User: How can a small protein grip a helical surface where hydrophobic side chains sit among charges of both signs? The target is an aminoglycoside phosphotransferase domain-containing protein from Hyphomicrobiales.

Target sequence: MELLEGGRTGQIWRNGDAVIRPSGAWTPTVHRFLRHLRSRGFLAAPEAIEITGEGREVVSYVAGRVCEDLGDPIAGSERMLLSAARLLRDFHSASEGFLELDGEARTWMLAPREPREIVCHGDFAPYNIAASDGEATGIIDFDTAHPAPRLWDLAYAVYRWAPLSDPTNPSVAFGLDEQLRRAKIFCAAYGATEEERRDLPEMICRRLQALVDFMLASAAAGDETFAEDVDAGDARLYLNDIDYIGMHRNRLVEILS

Starting 63-residue minibinder: MFFDFYAANFTEDSLLFFADYLIKKYYRISSSDDSEFSEEAWEQLENLAEIFEIAVEAWLKKQ

The predicted pose of the binder on its target:
Amino acid sequence: MELLEGGRTGQIWRNGDAVIRPSGAWTPTVHRFLRHLRSRGFLAAPEAIEITGEGREVVSYVAGRVCEDLGDPIAGSERMLLSAARLLRDFHSASEGFLELDGEARTWMLAPREPREIVCHGDFAPYNIAASDGEATGIIDFDTAHPAPRLWDLAYAVYRWAPLSDPTNPSVAFGLDEQLRRAKIFCAAYGATEEERRDLPEMICRRLQALVDFMLASAAAGDETFAEDVDAGDARLYLNDIDYIGMHRNRLVEILS
Amino acid sequence: MFFDFYAANFTEDSLLFFADYLIKKYYRISSSDDSEFSEEAWEQLENLAEIFEIAVEAWLKKQ
């Protein structure tokens, strides 16, 4: 048994083709959703195996190397960007139909957003994408999955994959011109509609505001991890990026038109 | 309410950030012309303001 990472809510372990990780109130709902994805032919997500009586879940191991940092030439490549966008498109297609199923009550970590078109991933960022042979081939960590419009999920994905982050932060891999080019390419490869592209800049800002709202409420409600994140300035980084996107909104709107 | 333990975990700096965030959120909602967004956003602001009040009270008791 191998430790993969001390995650936000506990440690994550690998045992062969299985991953053992902390569960929550949302885990039964997420497992039903993972089974739906497989029934739709989407095999690039973990397979739900079991929920233990000890506050843990078991899912299948998703092969590949996680794309943590876009500064890495492979993770930051155009090939990776295009394959990540297509993977999100294929995931959203497979997500269709789940919300129409009758069944047990559903519990999500993040509050559903109207209109509830599909179940979104909620955190489609490089650190949740497994890659093989220079392409995005798998999605991991569905804890933040929740019902929302496709545009909601696309907004966070574009934010993280461009990334649309202030490059005065030395951890940001690309300057504004490349960020805008990457946003355009991501949206095209995803197959974003004209309406989605028009609405995307505002949706990104709303998505980041919702993240800060969630962080503050969670810290206040008892989650020491989020209280530590707020103290470390993580929420301020998201608010700075809202201002950065707003400063360059006209260029972003133009390139997505 | 779920807040007694976690309200005690806010620092002065994080409470100042929280206050600044609430003020900025108020102005962003006030300037929006999207009425459906504004209604949801006002509700979220009210909930956060209530949380902030409790967090300030807890912090003051620790001083």

Model: It has to cover nonpolar surface without burying unpaired charges. All structures and changes in binding here are predictions, not measurements. The starting design has no reliable placement on the target. Each variant is built from, and compared with, the best design so far, the incumbent. Residues cited with numbers above 100 are the target's; the rest are the binder's.

User: What does F37Y do?

Model: It is predicted to boost binding and becomes the incumbent. Tyr37, in the binder's second helix, rests against the target's Arg206 and hydrogen-bonds to Gln209. Tyrosine keeps phenylalanine's ring and adds a hydroxyl, which plausibly suits this polar patch.

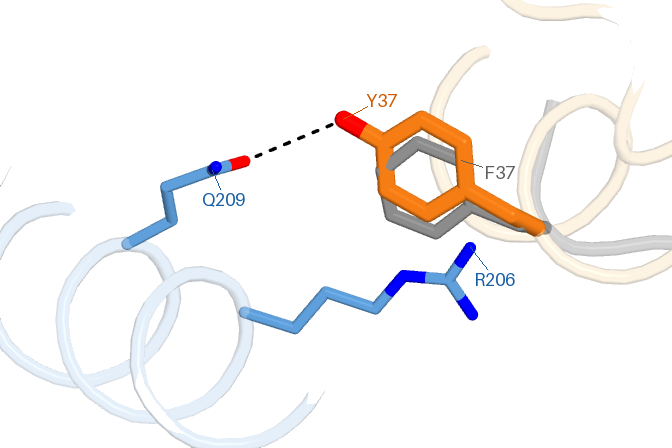
F37Y beside Arg206 and Gln209, with the old side chain gray, the new one orange and target residues blue. Each close-up shows one of several predicted models, with close polar atoms joined by dashes; the discussion ignores those that don't recur across predictions.

User: What about F10V/D13W/L48K?

Model: Predicted binding is much weaker, with no dependable placement. In the incumbent, loop residue Phe10 covers Ala219 and Ala220, Asp13 grazes Arg236, and Leu48 leans on Asp213. Valine may be too short to cover those alanines, but any of the mutations could be responsible.

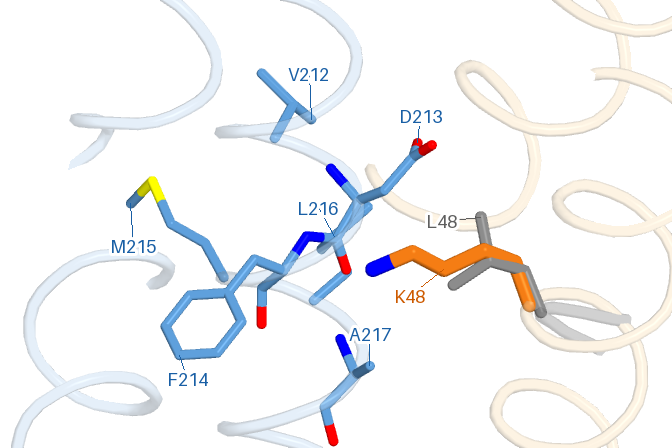
L48K, overlaid on the earlier design's pose, near target residues Val212 through Ala217.

User: And F3Y/D20E?

Model: This variant ranks far higher, and both mutations carry forward. In the first helix, Asp20 has no lasting partner, whereas Glu20 forms a salt bridge with Arg236 and touches Leu239. The binder's Lys24 also gains Leu239 packing and a salt bridge to Asp243, while Arg28 reaches Ile242. Position 3 stays unengaged. Glutamate's extra reach is a likely explanation, though it is not tested alone.

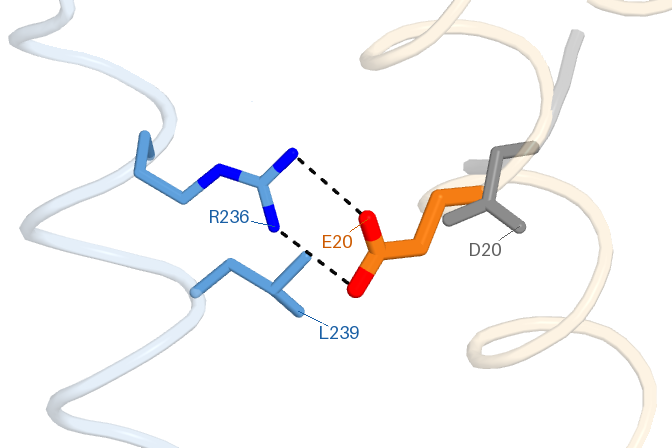
D20E with the target's Arg236 and Leu239.

User: How does F17Q/F18L fare?

Model: It is predicted to bind far worse, and its position becomes uncertain. The incumbent's Phe17, in the first helix, lies against Val212, Leu216, Ala235, Arg236 and Leu239, with Phe18 also on Leu216. Polar glutamine and smaller leucine probably cover this largely hydrophobic patch poorly.

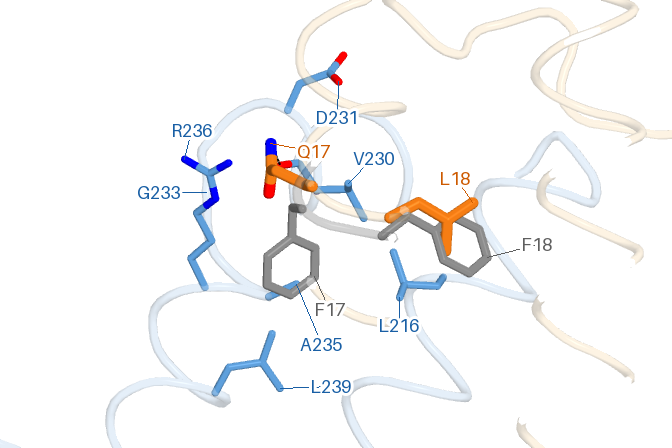
F17Q/F18L with target residues including Leu216, Ala235, Arg236 and Leu239.

User: What happens with F5M/N9F?

Model: It ranks far lower, and the binder shifts. In the loop, Met5 loses the contact Phe5 makes with Ala221. Asn9 hydrogen-bonds to the Ala219 backbone and touches Ala219 and Ala227; Phe9 meets Gly222, Glu224 and Ala227. A phenyl ring cannot supply that hydrogen bond, and the new packing apparently fails to compensate.

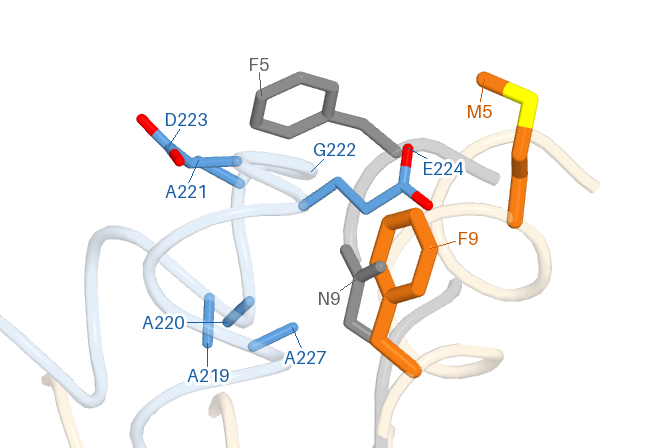
F5M/N9F with the target's Ala219 through Glu224 and Ala227.

User: What of S14D/F18Y/Y37W?

Model: It is predicted to diminish binding sharply, leaving no credible docked arrangement. The incumbent's Ser14 hydrogen-bonds to Asp231, which aspartate could repel. Tyr18 would bring a hydroxyl toward nonpolar Leu216, and bulky Trp37 lacks the hydroxyl that Tyr37 offers Gln209. These possible costs cannot be separated.

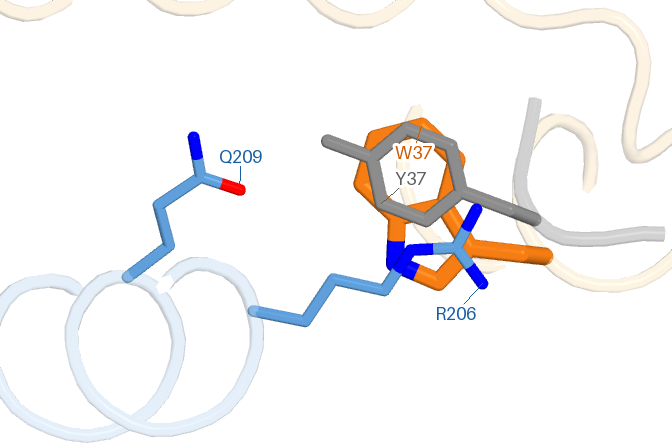
Y37W with the target's Arg206 and Gln209.

User: And Y6F/E20R?

Model: Predicted binding is far weaker, without a settled placement. Arg20 would replace Glu20's salt bridge with a positive charge facing Arg236, a plausible penalty. Loop residue Tyr6, which contacts Ala220, also loses its hydroxyl, and that may contribute.

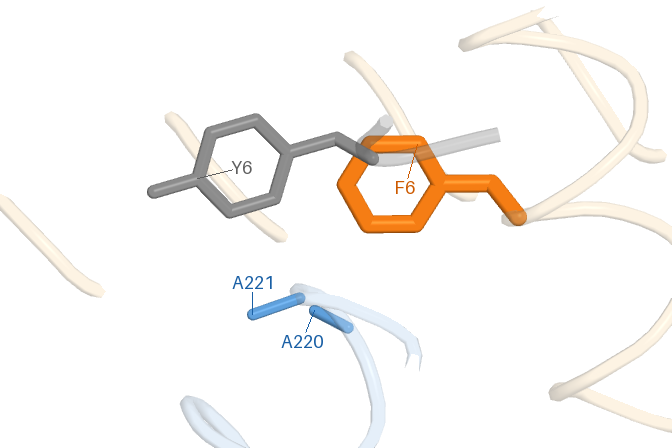
Y6F, overlaid on the earlier design's pose, with the target's Ala220 and Ala221.

User: How about Y37I/E40R?

Model: It ranks much lower and cannot be placed reliably. Isoleucine offers neither Tyr37's ring against Arg206 nor its hydrogen bond to Gln209. Glu40, in the same helix, only brushes the target's loop residue Arg113, but reversing its charge could add repulsion.

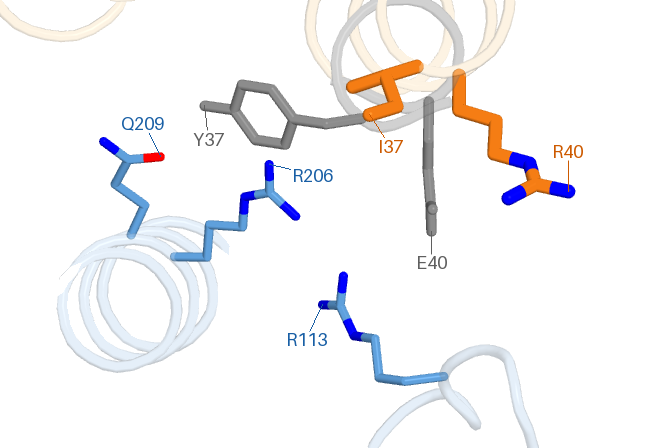
Y37I/E40R with the target's Arg113, Arg206 and Gln209.

User: What does R28L/Q44N/I51V do?

Model: It ranks about the same, so the incumbent stays. Leu28 gives up Arg28's salt bridge to Glu202, hydrogen bond to Gln209 and contact with Ile242, and simply rests on Gln209. Position 44 skims Asp213 either way, and Val51 trades Ile51's packing on Ala217 for a faint touch of Ala220. Tyr6 also leaves Ala220, and Glu20 leaves Leu239. The contacts do not explain why these losses cost so little.

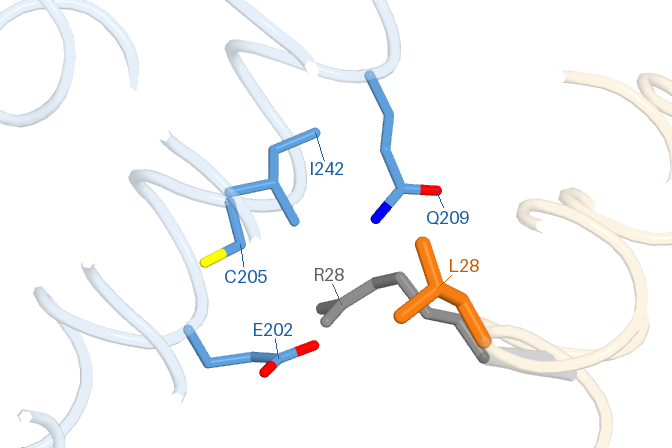
R28L with the target's Glu202, Cys205, Gln209 and Ile242.

User: And D13K/S14T/A41G?

Model: This variant is predicted to bind better and takes over as incumbent. In the first helix, Thr14 exchanges Ser14's hydrogen bond to Asp231 for packing against Val230, while Tyr6 gains Ala221. Positions 13 and 41 have no persistent target partner before or after. Threonine's extra methyl may suit the valine, but the gain belongs to the set.

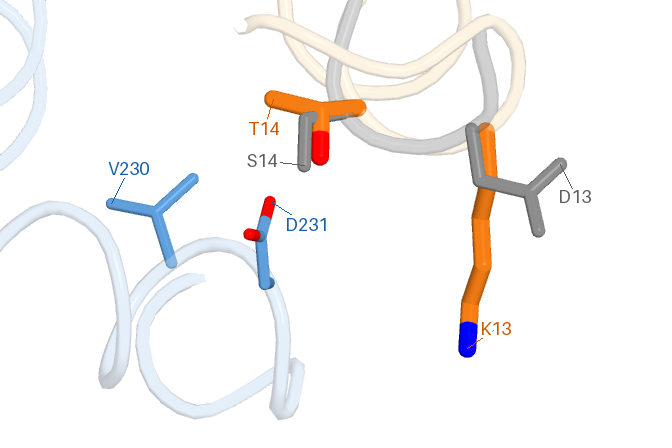
D13K/S14T with the target's Val230 and Asp231.

User: What about F10M/Y21M?

Model: It is predicted to bind far worse, with no trustworthy placement. The incumbent's Tyr21, in the first helix, lies against Val212, Asp213, Leu216 and Leu239 and hydrogen-bonds to Asp213 and the Gln209 backbone. Flexible methionine is unlikely to reproduce that combination, or Phe10's flat cover over Ala219 and Ala220.

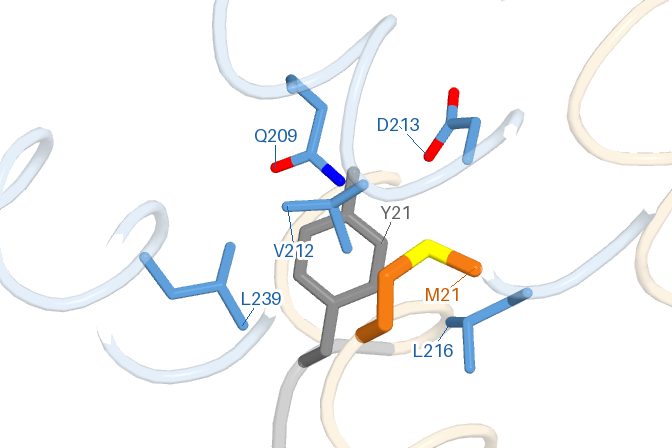
Y21M with the target's Gln209, Val212, Asp213, Leu216 and Leu239.

User: How does K25T/A55N compare?

Model: Predicted binding is stronger, and both mutations are kept. In the first helix, Lys25's salt bridge to Asp213 gives way to Thr25 packing against Gln209, and Tyr37 gains packing there too. Position 55 remains out of steady contact. A closer fit around Gln209 may outweigh the lost charge pair, although neither mutation is isolated.

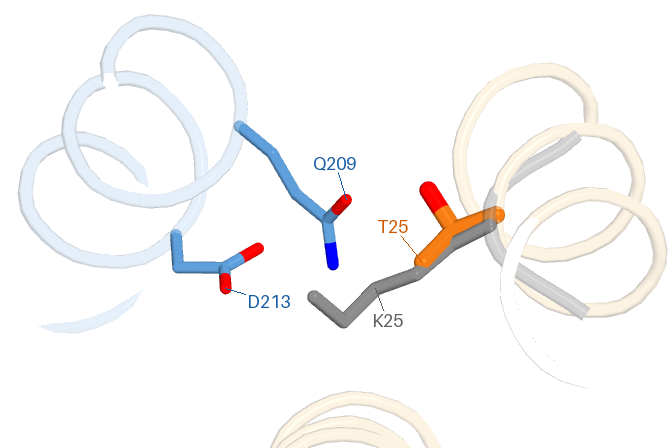
K25T with the target's Gln209 and Asp213.

User: And K24L/R28L/Q44L?

Model: It ranks far lower, and its docking is unresolved. Leucines cannot form the salt bridges from Lys24 to Asp243 and Arg28 to Glu202, and Leu44 would replace a polar neighbor of Asp213. Since R28L is tolerated in an earlier combination, suspicion falls more on the other mutations or on losing both bridges together.

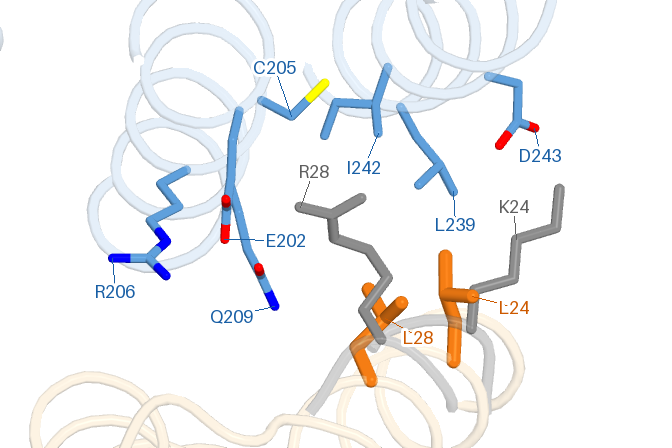
K24L/R28L with target residues including Glu202, Gln209, Leu239 and Asp243.

User: What does Y6L do?

Model: It is predicted to diminish binding greatly. Tyr6 sits against Ala221, whereas Leu6 scarcely reaches Ala220. Phe5 picks up Ala220, and Tyr37 loses its packing on Gln209. The ring may help seat the loop, but Tyr6 loses a contact harmlessly in an earlier variant, so its packing alone is an incomplete explanation.

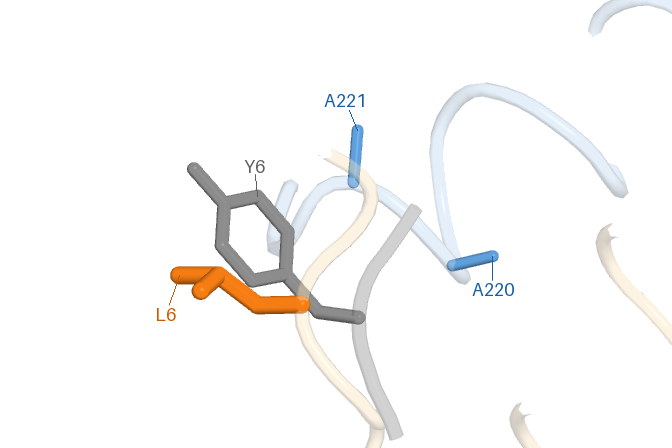
Y6L with the target's Ala220 and Ala221.

User: And A7V?

Model: Predicted binding is essentially unchanged, so Ala7 stays. Neither side chain at this loop position engages the target consistently. Tyr6 loses its Ala221 contact without evident cost, suggesting that this contact is not why the tyrosine matters.

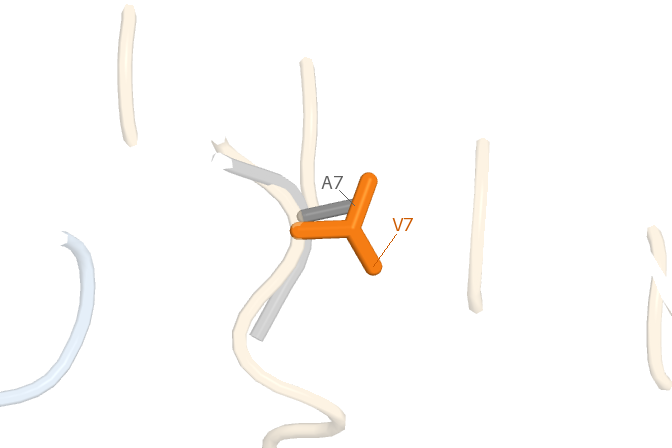
A7V, with no target residue near enough to be drawn.

User: Which design ranks highest overall?

Model: The one carrying F3Y/D13K/S14T/D20E/K25T/F37Y/A41G/A55N. It is predicted to bind far better than the start, with a confidently modelled interface.

Final sequence: MFYDFYAANFTEKTLLFFAEYLIKTYYRISSSDDSEYSEEGWEQLENLAEIFEINVEAWLKKQ

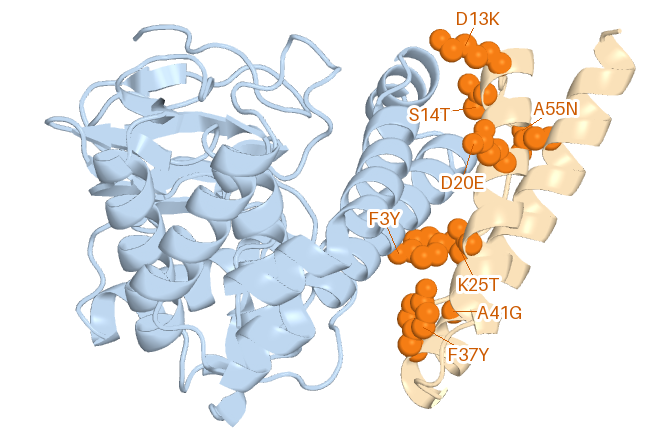
The final complex, with the target pale blue, the binder pale orange and side chains that differ from the start as orange spheres.

User: What does this target want from a binder?

Model: The predictions favor aromatic side chains over the hydrophobic patch around Val212, Leu216 and Leu239: Phe17, Phe18 and Tyr21, the last also supplying hydrogen bonds. They favor loop rings, Tyr6 and Phe10, near Ala219 through Ala221, and a hydroxyl-bearing ring, Tyr37, at Arg206 and Gln209. Compact threonines at 14 and 25 fit beside Val230 and Gln209.

Around that center, the favored design matches charges: Glu20 with Arg236, Lys24 with Asp243, Asp34 with Arg206, and the apparently more replaceable Arg28 with Glu202. Most of these preferences are inferred from grouped mutations; only the tyrosines at 6 and 37 have support from single changes. The predictions argue against removing the interface rings, placing like charges opposite Arg236 or Asp231, and replacing several polar edge residues with leucine at once.